Designing a minibinder against a putative molybdenum carrier protein

The target is a putative molybdenum carrier protein from Spirosoma.

Target sequence: MSFYPLERVISGGQTGIDQLGLEVARSLGIPTGGTAPKGYMTEDGPNQQLCDYGLIEHSSAKYPPRTRANVQQSDGTVLFGNLIGGTRQTLDFCVQERKPCCVNPNADQLRDWLVEYKIRTLNVAGNRMSGLSGEQLQQYRHVLTNALQQYAGSGR

Starting binder sequence: MKIKMDAKEVIESAENPSLNYITDITYEGEKYTAMFLMNDGSLYLLAKDEDGKFSLMKLNKDGIFVEV

Folding the sequences together gives this model.
């Protein structure tokens, strides 16, 4: 069994996939963190609950600076959704920073990728809630939960 | 207008043409940092040129990556 050293899930705190990643990690007892825009800004306005997930504020209130910071501070990024807008920008940052990126995986693919790239800090990114159906969100929740459940209770 | 790259040539130049893997490629004498990825059942190539400009291309039925 591949108990590889995933220690933390981070995100930018945006609605949709960013928050899904934090929610799944917490439900599994995996530490969370990341960098949010100044003011903990999201598509739905400020979200102070992100502080409870361990996110810190970037000095900029704009999204791209903290997106780059999360890519840089991770060992790799898993990306869910259509490759447009901020999701495409995250993908571009991964290539620019030469950080591993796993795009729209199923659970087995994500699990194998985590081991192969020795991911300790995983950045989770993707579409905002406004770009997702409830069915897509549930599908991505299943993928994340199944891939990460072997790390359940690995909190630091 | 839109960027086009012959897929066979791009794949042959890649250090590692595996999906979700960042690699260097050469096409028509220009160098790129790139990644091959699957999206919606189609193969895509994301490439960054030496000026830092990104192009996302989709493989068409003729074996050509065409900018989307």
């Amino acid at each position: 069994m591949s108990f590889y050293p995933l220690e933390r899930v981070i995100s930018g705190g945006q609605t949709g996939i960013d928050q899904l990643g934090l929610e799944v990690a917490r439900s599994l007892g995996i530490p969370t963190g990341g960098t949010a825009p100044k003011g903990y800004m999201t598509e739905d306005g400020p979200n102070q609950q992100l502080c409870d997930y361990g996110l810190i504020e970037h000095s900029s209130a704009k999204y791209p600076p903290r997106t780059r910071a999360n890519v840089q501070q991770s060992d790799g990024t898993v990306l869910f959704g259509n490759l447009i807008g901020g999701t495409r920008q995250t993908l571009d940052f991964c290539v620019q920073e030469r950080k591993p990126c796993c795009v729209n995986p199923n659970a087995d693919q994500l699990r194998d990728w985590l081991v192969e790239y020795k991911i300790r800090t995983l950045n989770v990114a993707g579409n905002r809630m406004s770009g997702l159906s409830g069915e897509q969100l549930q599908q991505y929740r299943h993928v994340l939960t199944n891939a990460l459940q072997q790390y359940a209770g690995s909190g630091r | 207008m839109k960027i086009k790259m012959d897929a066979k040539e791009v794949i042959e130049s890649a250090e590692n043409p595996s999906l979700n893997y960042i690699t260097d490629i050469t096409y028509e004498g220009e160098k790129y940092t790139a990644m091959f990825l699957m999206n919606d059942g189609s193969l895509y190539l994301l490439a960054k040129d030496e000026d830092g400009k990104f192009s996302l291309m989709k493989l068409n039925k003729d074996g050509i990556f065409v900018e989307v």

All structures and effects described here come from computation, and none has been measured in an experiment.

Round 1 changes Met35→Trp in the binder's third strand, and computed binding goes down sharply. Methionine lies against the target's Leu91 and Cys101, whereas the tryptophan variant cannot be placed reliably on the target. A rigid double ring probably does not fit where a slender, flexible chain does. The starting design remains the running best.

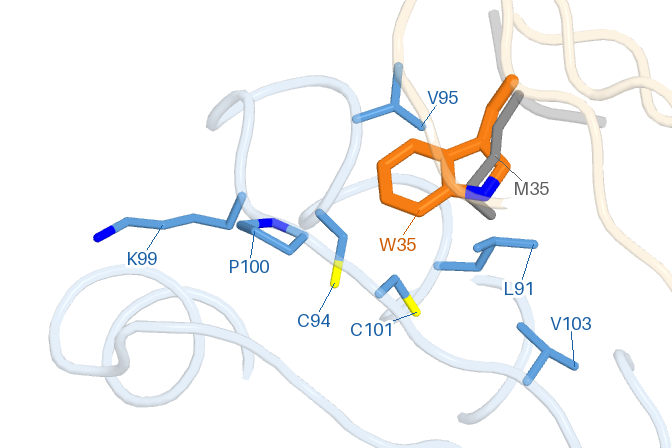
Met35→Trp near target Leu91 and Cys101, with the old side chain in gray, the new one in orange and target residues in blue. These views use one predicted model apiece and draw its polar contacts as dashes; the text follows the consensus of the predictions, so the two can differ.

Round 2 makes the loop change Ile22→Pro, which is computed to be highly favorable. Isoleucine touches target Val95 and Arg98; proline keeps both and adds Lys99. Nearby, the binder's Asn20 forms a backbone-to-backbone hydrogen bond with target Cys101, and its Thr33 hydrogen-bonds to target Arg98, although a few contacts elsewhere lapse. Proline restricts the backbone and may hold the loop in a shape that suits the target's strand. This design becomes the running best.

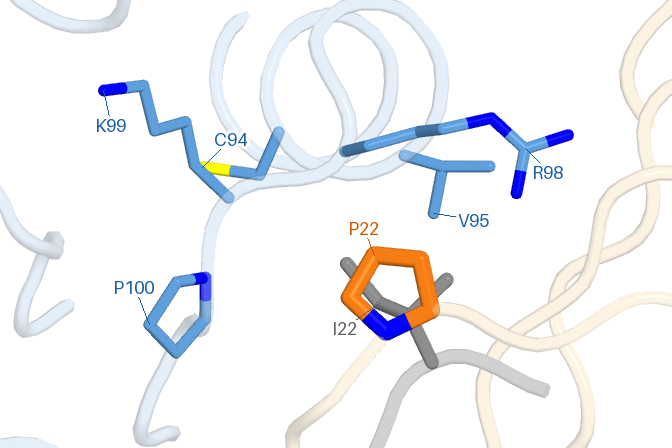
Ile22→Pro beside target Val95, Arg98 and Lys99.

Round 3 combines Tyr21→Ala, Met35→Trp and Leu56→Ala, and is predicted to be very damaging. Before the changes, the loop tyrosine meets target Pro100 and Tyr117, the methionine meets Val95 and Cys101, and the leucine on the fifth strand meets Leu83 and Arg88. Afterward there is no dependable model of the complex. Tryptophan was harmful alone, so this says little about either alanine. None is kept.

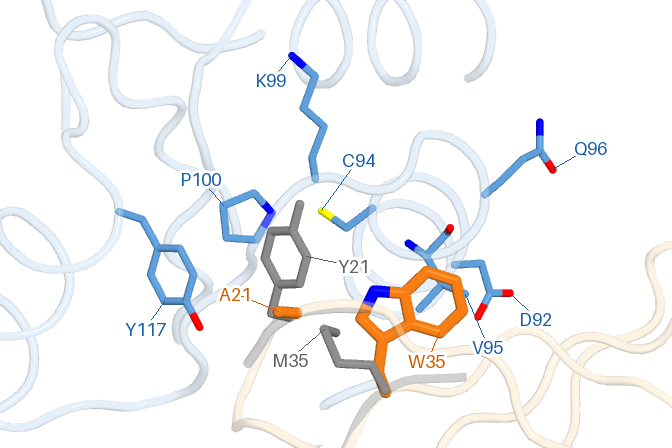
Met35→Trp and Tyr21→Ala, laid onto the earlier design's pose, with target Val95, Pro100 and Tyr117.

In round 4, Asn20→Leu is expected to hurt badly. The backbone hydrogen bond to target Cys101 survives, while the other contacts of this loop residue move from Cys101 to Cys102 and Trp113. That exchange does not explain so large a loss, though asparagine may support a loop shape that leucine favors less. Asparagine stays.

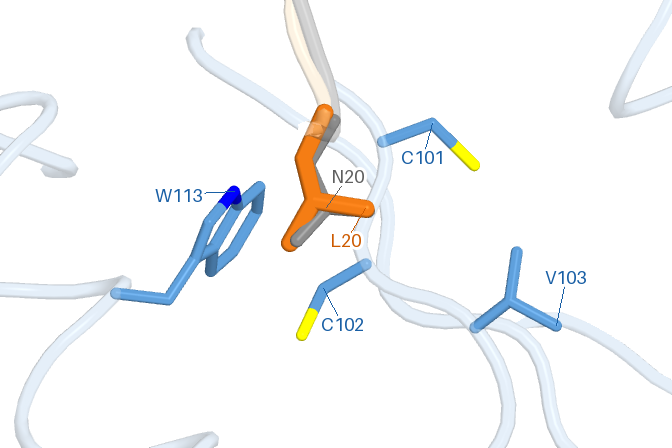
Asn20→Leu with target Cys101, Cys102 and Trp113.

Computed binding goes down in round 5, with Ala34→Lys in the third strand. Alanine only grazes target Val95, lysine finds no lasting partner, and the binder sits differently on the target. Since neighboring side chains on a strand point in opposite directions, this one probably faces away from the interface and acts indirectly. The change is dropped.

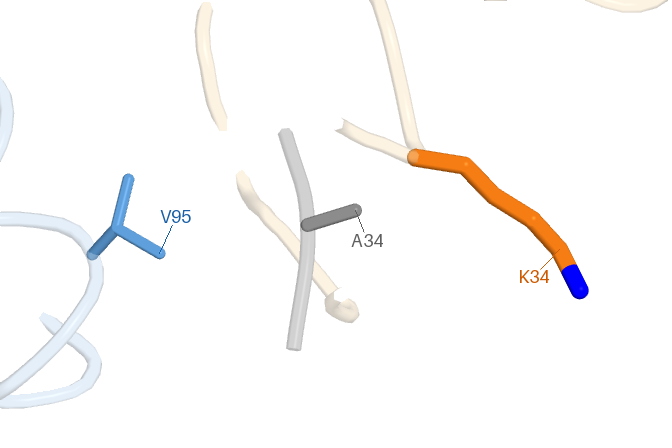
Ala34→Lys near target Val95.

Round 6 brings Asn20→Trp, Met38→Phe and Asn39→Ser, a set computed to be unfavorable. Tryptophan keeps the backbone bond and spreads over target Cys101, Cys102, Val103, Gln109 and Trp113. Position 38 skims target Val103 with either side chain, and the shorter serine loses asparagine's hydrogen bond to target Asn104. The blame cannot be divided, but broader contact evidently does not guarantee a better prediction. The set is discarded.

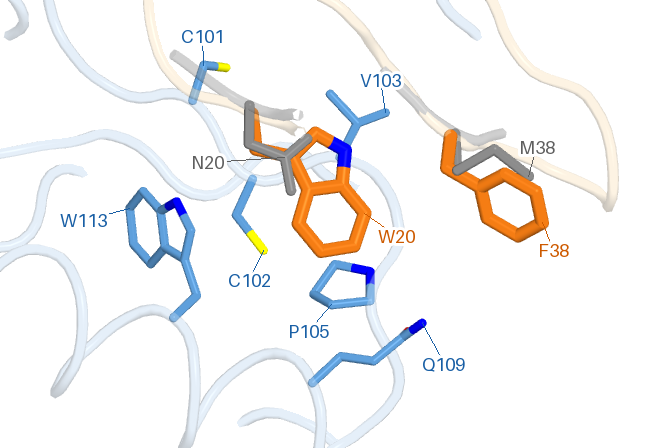
Asn20→Trp and Met38→Phe with target Cys101, Cys102, Val103 and Trp113.

Round 7 tries Lys48→Met in the fourth strand, and computed binding is essentially unchanged. Methionine rests against target Gln96, which lysine only brushes. Neither the positive charge nor the closer contact seems to matter much here, and the running best keeps its lysine.

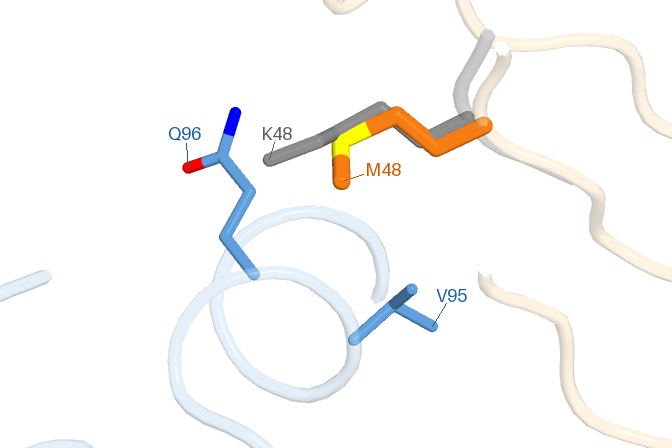
Lys48→Met beside target Val95 and Gln96.

Leu37→Asn, in round 8, is predicted to be advantageous. Leucine on the third strand touches target Leu91 and Val103. Asparagine gives up Leu91, stays against Val103 and hydrogen-bonds to the backbone of target Cys101, while the binder's Asn20 gains contact with target Cys102 and Trp113. A polar group can plausibly repay its place among hydrophobic residues when it finds a backbone partner. This is the new running best.

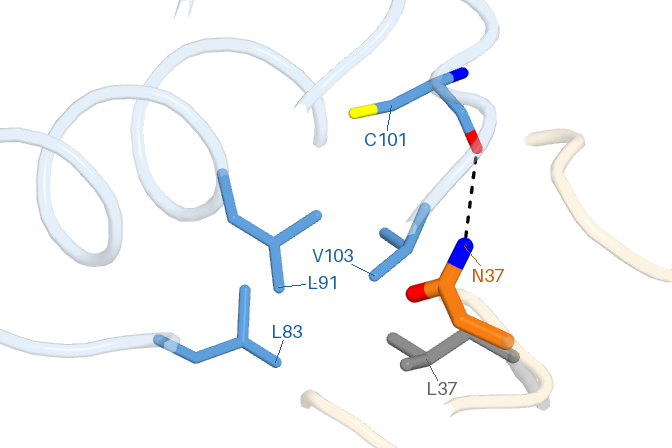
Leu37→Asn with target Leu91, Cys101 and Val103.

Round 9 makes the conservative change Met35→Leu, and it is computed to be strongly unfavorable. In the running best, methionine nestles among target Cys94, Val95, Pro100 and Cys101; with leucine, no trustworthy binding arrangement emerges. Leucine is hydrophobic and similar in size, but shorter and branched. Taken with the tryptophan result, this suggests that the site selects for shape. Methionine is retained.

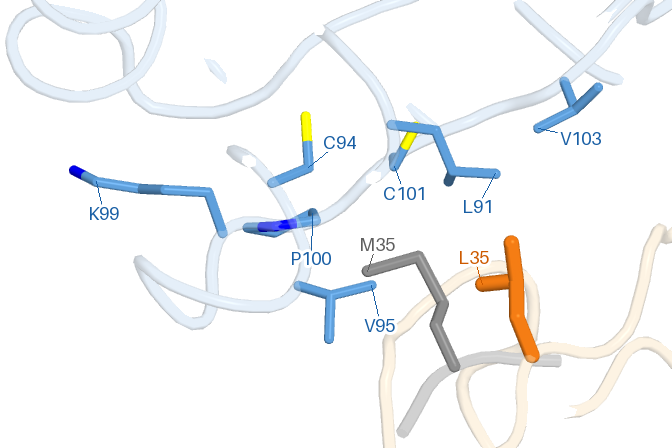
Met35→Leu among target Cys94, Val95, Pro100 and Cys101.

Round 10 joins Asn16→Asp, Tyr21→Gly and Asn37→Phe, and computed binding goes up. Loop position 16 has no persistent target contact before or after, and glycine surrenders most of tyrosine's contact with target Pro100 and Tyr117. Phenylalanine loses the hydrogen bond to target Cys101 but spans Leu83, Leu91 and Val103. Covering that hydrophobic patch is an attractive explanation, though no variant isolates it. All three changes pass into the running best.

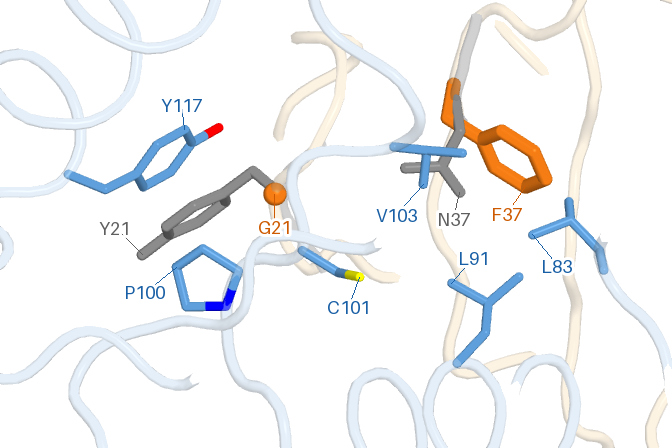
Asn37→Phe and Tyr21→Gly with target Leu83, Leu91, Val103, Pro100 and Tyr117.

Round 11 applies Asn20→Gln, Leu46→Phe and Phe54→Glu, which together are expected to hurt greatly. Glutamine loses the backbone bond to target Cys101 and makes only glancing contact with Tyr117. On the fourth strand, the new phenylalanine adds target Asp92 to leucine's partners, Leu91 and Val95. On the fifth, glutamate leaves target Asp92 and Val95 for a salt bridge with Arg88. The new interactions apparently cannot replace the loop's attachment and the aromatic cover on the helix, and the running best stands.

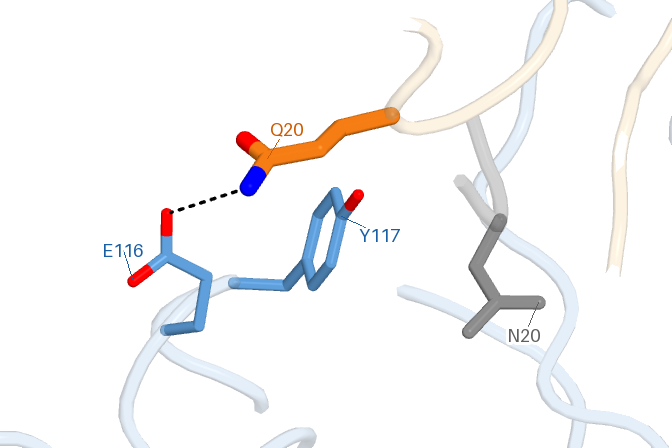
Asn20→Gln near target Glu116 and Tyr117, with the old binder laid onto the new pose.

With Phe37→Gly, Phe54→Tyr and Leu56→Thr in round 12, computed binding falls steeply. The variant has no reliable placement, so only the old contacts can be read: position 37 covers target Leu83, Leu91 and Val103, position 54 meets Asp92 and Val95, and position 56 meets Arg88. Glycine strips away a large hydrophobic side chain and tends to weaken strands, making it a likely but unproven cause. Nothing is carried forward.

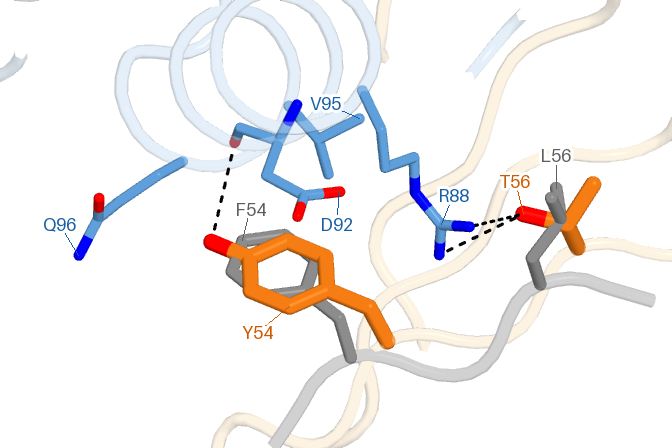
Phe54→Tyr and Leu56→Thr with target Arg88, Asp92 and Val95.

Round 13 groups Leu19→Pro, Asn20→Leu and Met35→Val, and is predicted to be severely damaging. Again the complex cannot be modelled with confidence. The loop's Leu19 had a backbone hydrogen bond to target Tyr117, which proline could disturb because it lacks an amide hydrogen. Leucine at position 20 was already unfavorable alone, and valine may be too short to reach target Val95, Pro100 and Cys101 as methionine does. All three are rejected.

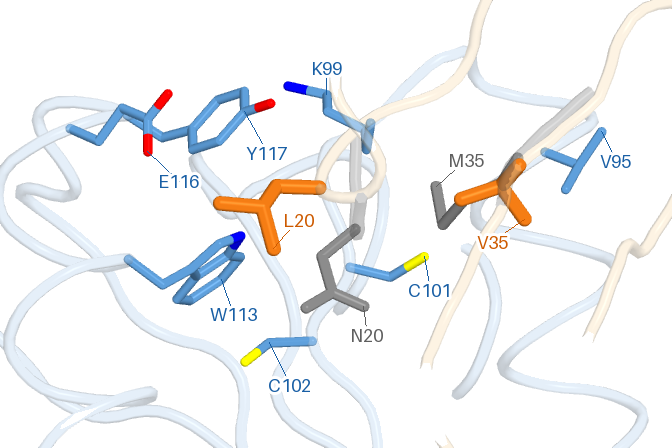
Asn20→Leu and Met35→Val with target Val95, Cys101, Cys102 and Trp113.

Round 14 changes Phe54→Arg, and the result is computed to be unfavorable. Arginine forms a salt bridge with target Asp92 and a hydrogen bond to Gln96, but loses the ring's contact with Val95. Exposed polar pairs compete with water, so they probably return less than covering a hydrophobic side chain does. Phenylalanine stays.

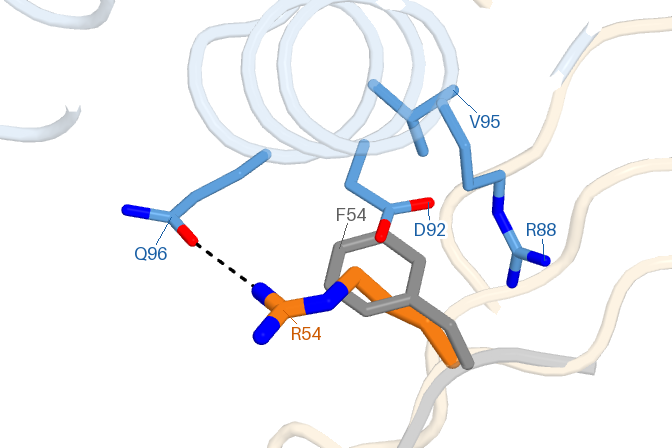
Phe54→Arg with target Asp92, Val95 and Gln96.

In round 15, Leu46→Ser is predicted to be tolerated, with about the same binding. Serine still touches target Leu91 but no longer reaches Val95. The binder's Met35 loses some contact, while its Phe54 gains target Gln96 and its Leu56 gains target Leu83, shifts that may offset the losses. The running best keeps leucine.

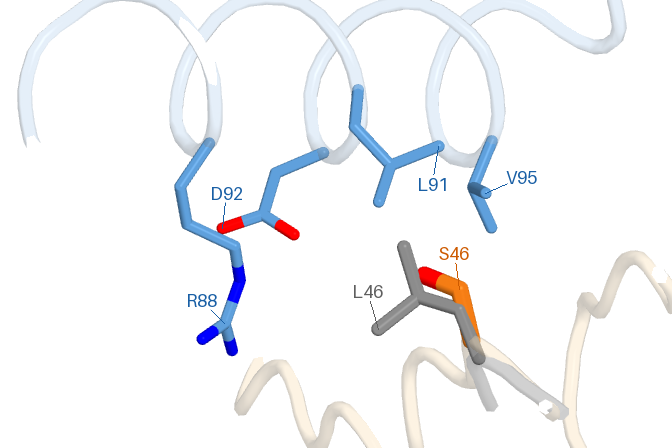
Leu46→Ser near target Leu91 and Val95.

Asn39→Asp, the change in round 16, is expected to hurt. This third-strand residue keeps its hydrogen bond to target Asn104 and adds contact with Val103, while the binder's Lys48 slips off target Gln96. The contacts offer no clear reason, although placing a charge beside a hydrophobic valine may be costly. The neutral amide is kept.

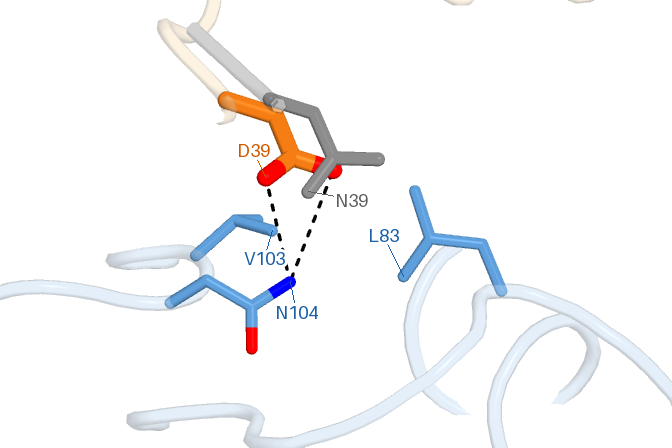
Asn39→Asp beside target Val103 and Asn104.

Round 17 introduces Gly21→Trp, Ala34→Met and Met38→Phe, and computed binding drops a long way. Tryptophan restores contact with target Pro100 and Tyr117, while positions 34 and 38 still have little or none with the target. However, the binder's Asn20 loses its contact with target Cys102 and its backbone bond to Trp113, and its Pro22 leaves target Pro100. The bulky ring may displace the loop, but indirect effects of the other changes cannot be excluded. The set is abandoned.

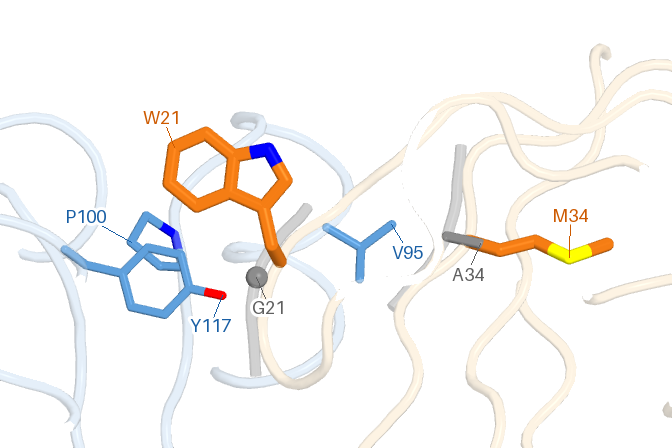
Gly21→Trp and Ala34→Met with target Val95, Pro100 and Tyr117.

Round 18 combines Pro22→Ile, Met35→Asn and Leu46→Ser, and is computed to be highly unfavorable. Isoleucine retains only target Arg98 from proline's Arg98, Lys99 and Pro100, asparagine retains only Val95, and serine only Leu91. The binder's Asn20 also loses its backbone bond to target Cys101, the reverse of round 2. Serine was tolerated alone, so suspicion falls on the other two changes. The running best is unchanged.

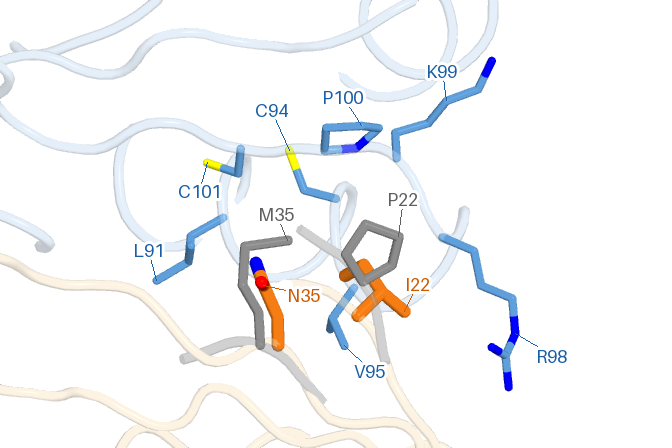
Pro22→Ile and Met35→Asn with target Val95, Arg98, Lys99, Pro100 and Cys101.

The overall best is the design from round 10, which differs from the start by Asn16→Asp, Tyr21→Gly, Ile22→Pro and Leu37→Phe. Its predicted binding is far better than the starting design's, and its interface is modelled with confidence.

Final binder sequence: MKIKMDAKEVIESAEDPSLNGPTDITYEGEKYTAMFFMNDGSLYLLAKDEDGKFSLMKLNKDGIFVEV

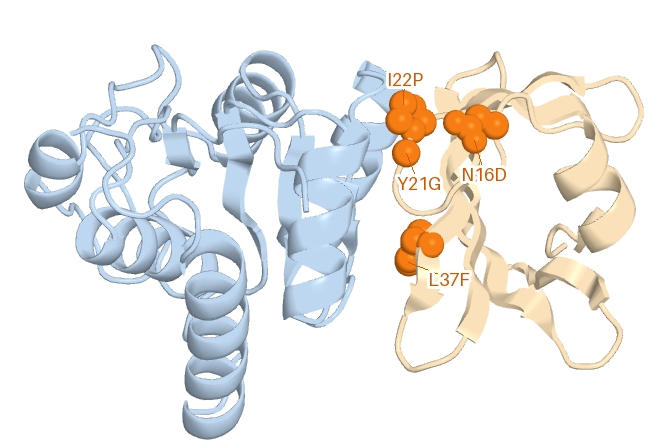
The whole final complex, with the target in pale blue, the binder in pale orange and the side chains that differ from the start as orange spheres.

The predictions favor a binder that fastens a loop to the target's strand at Cys101 and lays a sheet across the neighboring helix. In the binder's loop, that means proline at position 22, against target Arg98 to Pro100, and asparagine at position 20, whose backbone pairs with Cys101. Position 21 can do without a side chain.

On the sheet, the predictions favor slender, unbranched methionine at position 35, against target Val95, Pro100 and Cys101, and phenylalanine at 54, over Val95. Position 37 accommodates either an asparagine bonded to the target's backbone or, as in the best design, a phenylalanine across target Leu83, Leu91 and Val103. Position 39 prefers a neutral amide beside target Asn104. The salt bridge from binder Asp24 to target Arg98 is present in both the starting and final designs but is never tested, while positions 46 and 48 each tolerate a quite different side chain.

The predictions argue against bulk or branching at position 35, leucine at 20, lysine at 34, a negative charge at 39, and trading the ring at 54 for a salt bridge.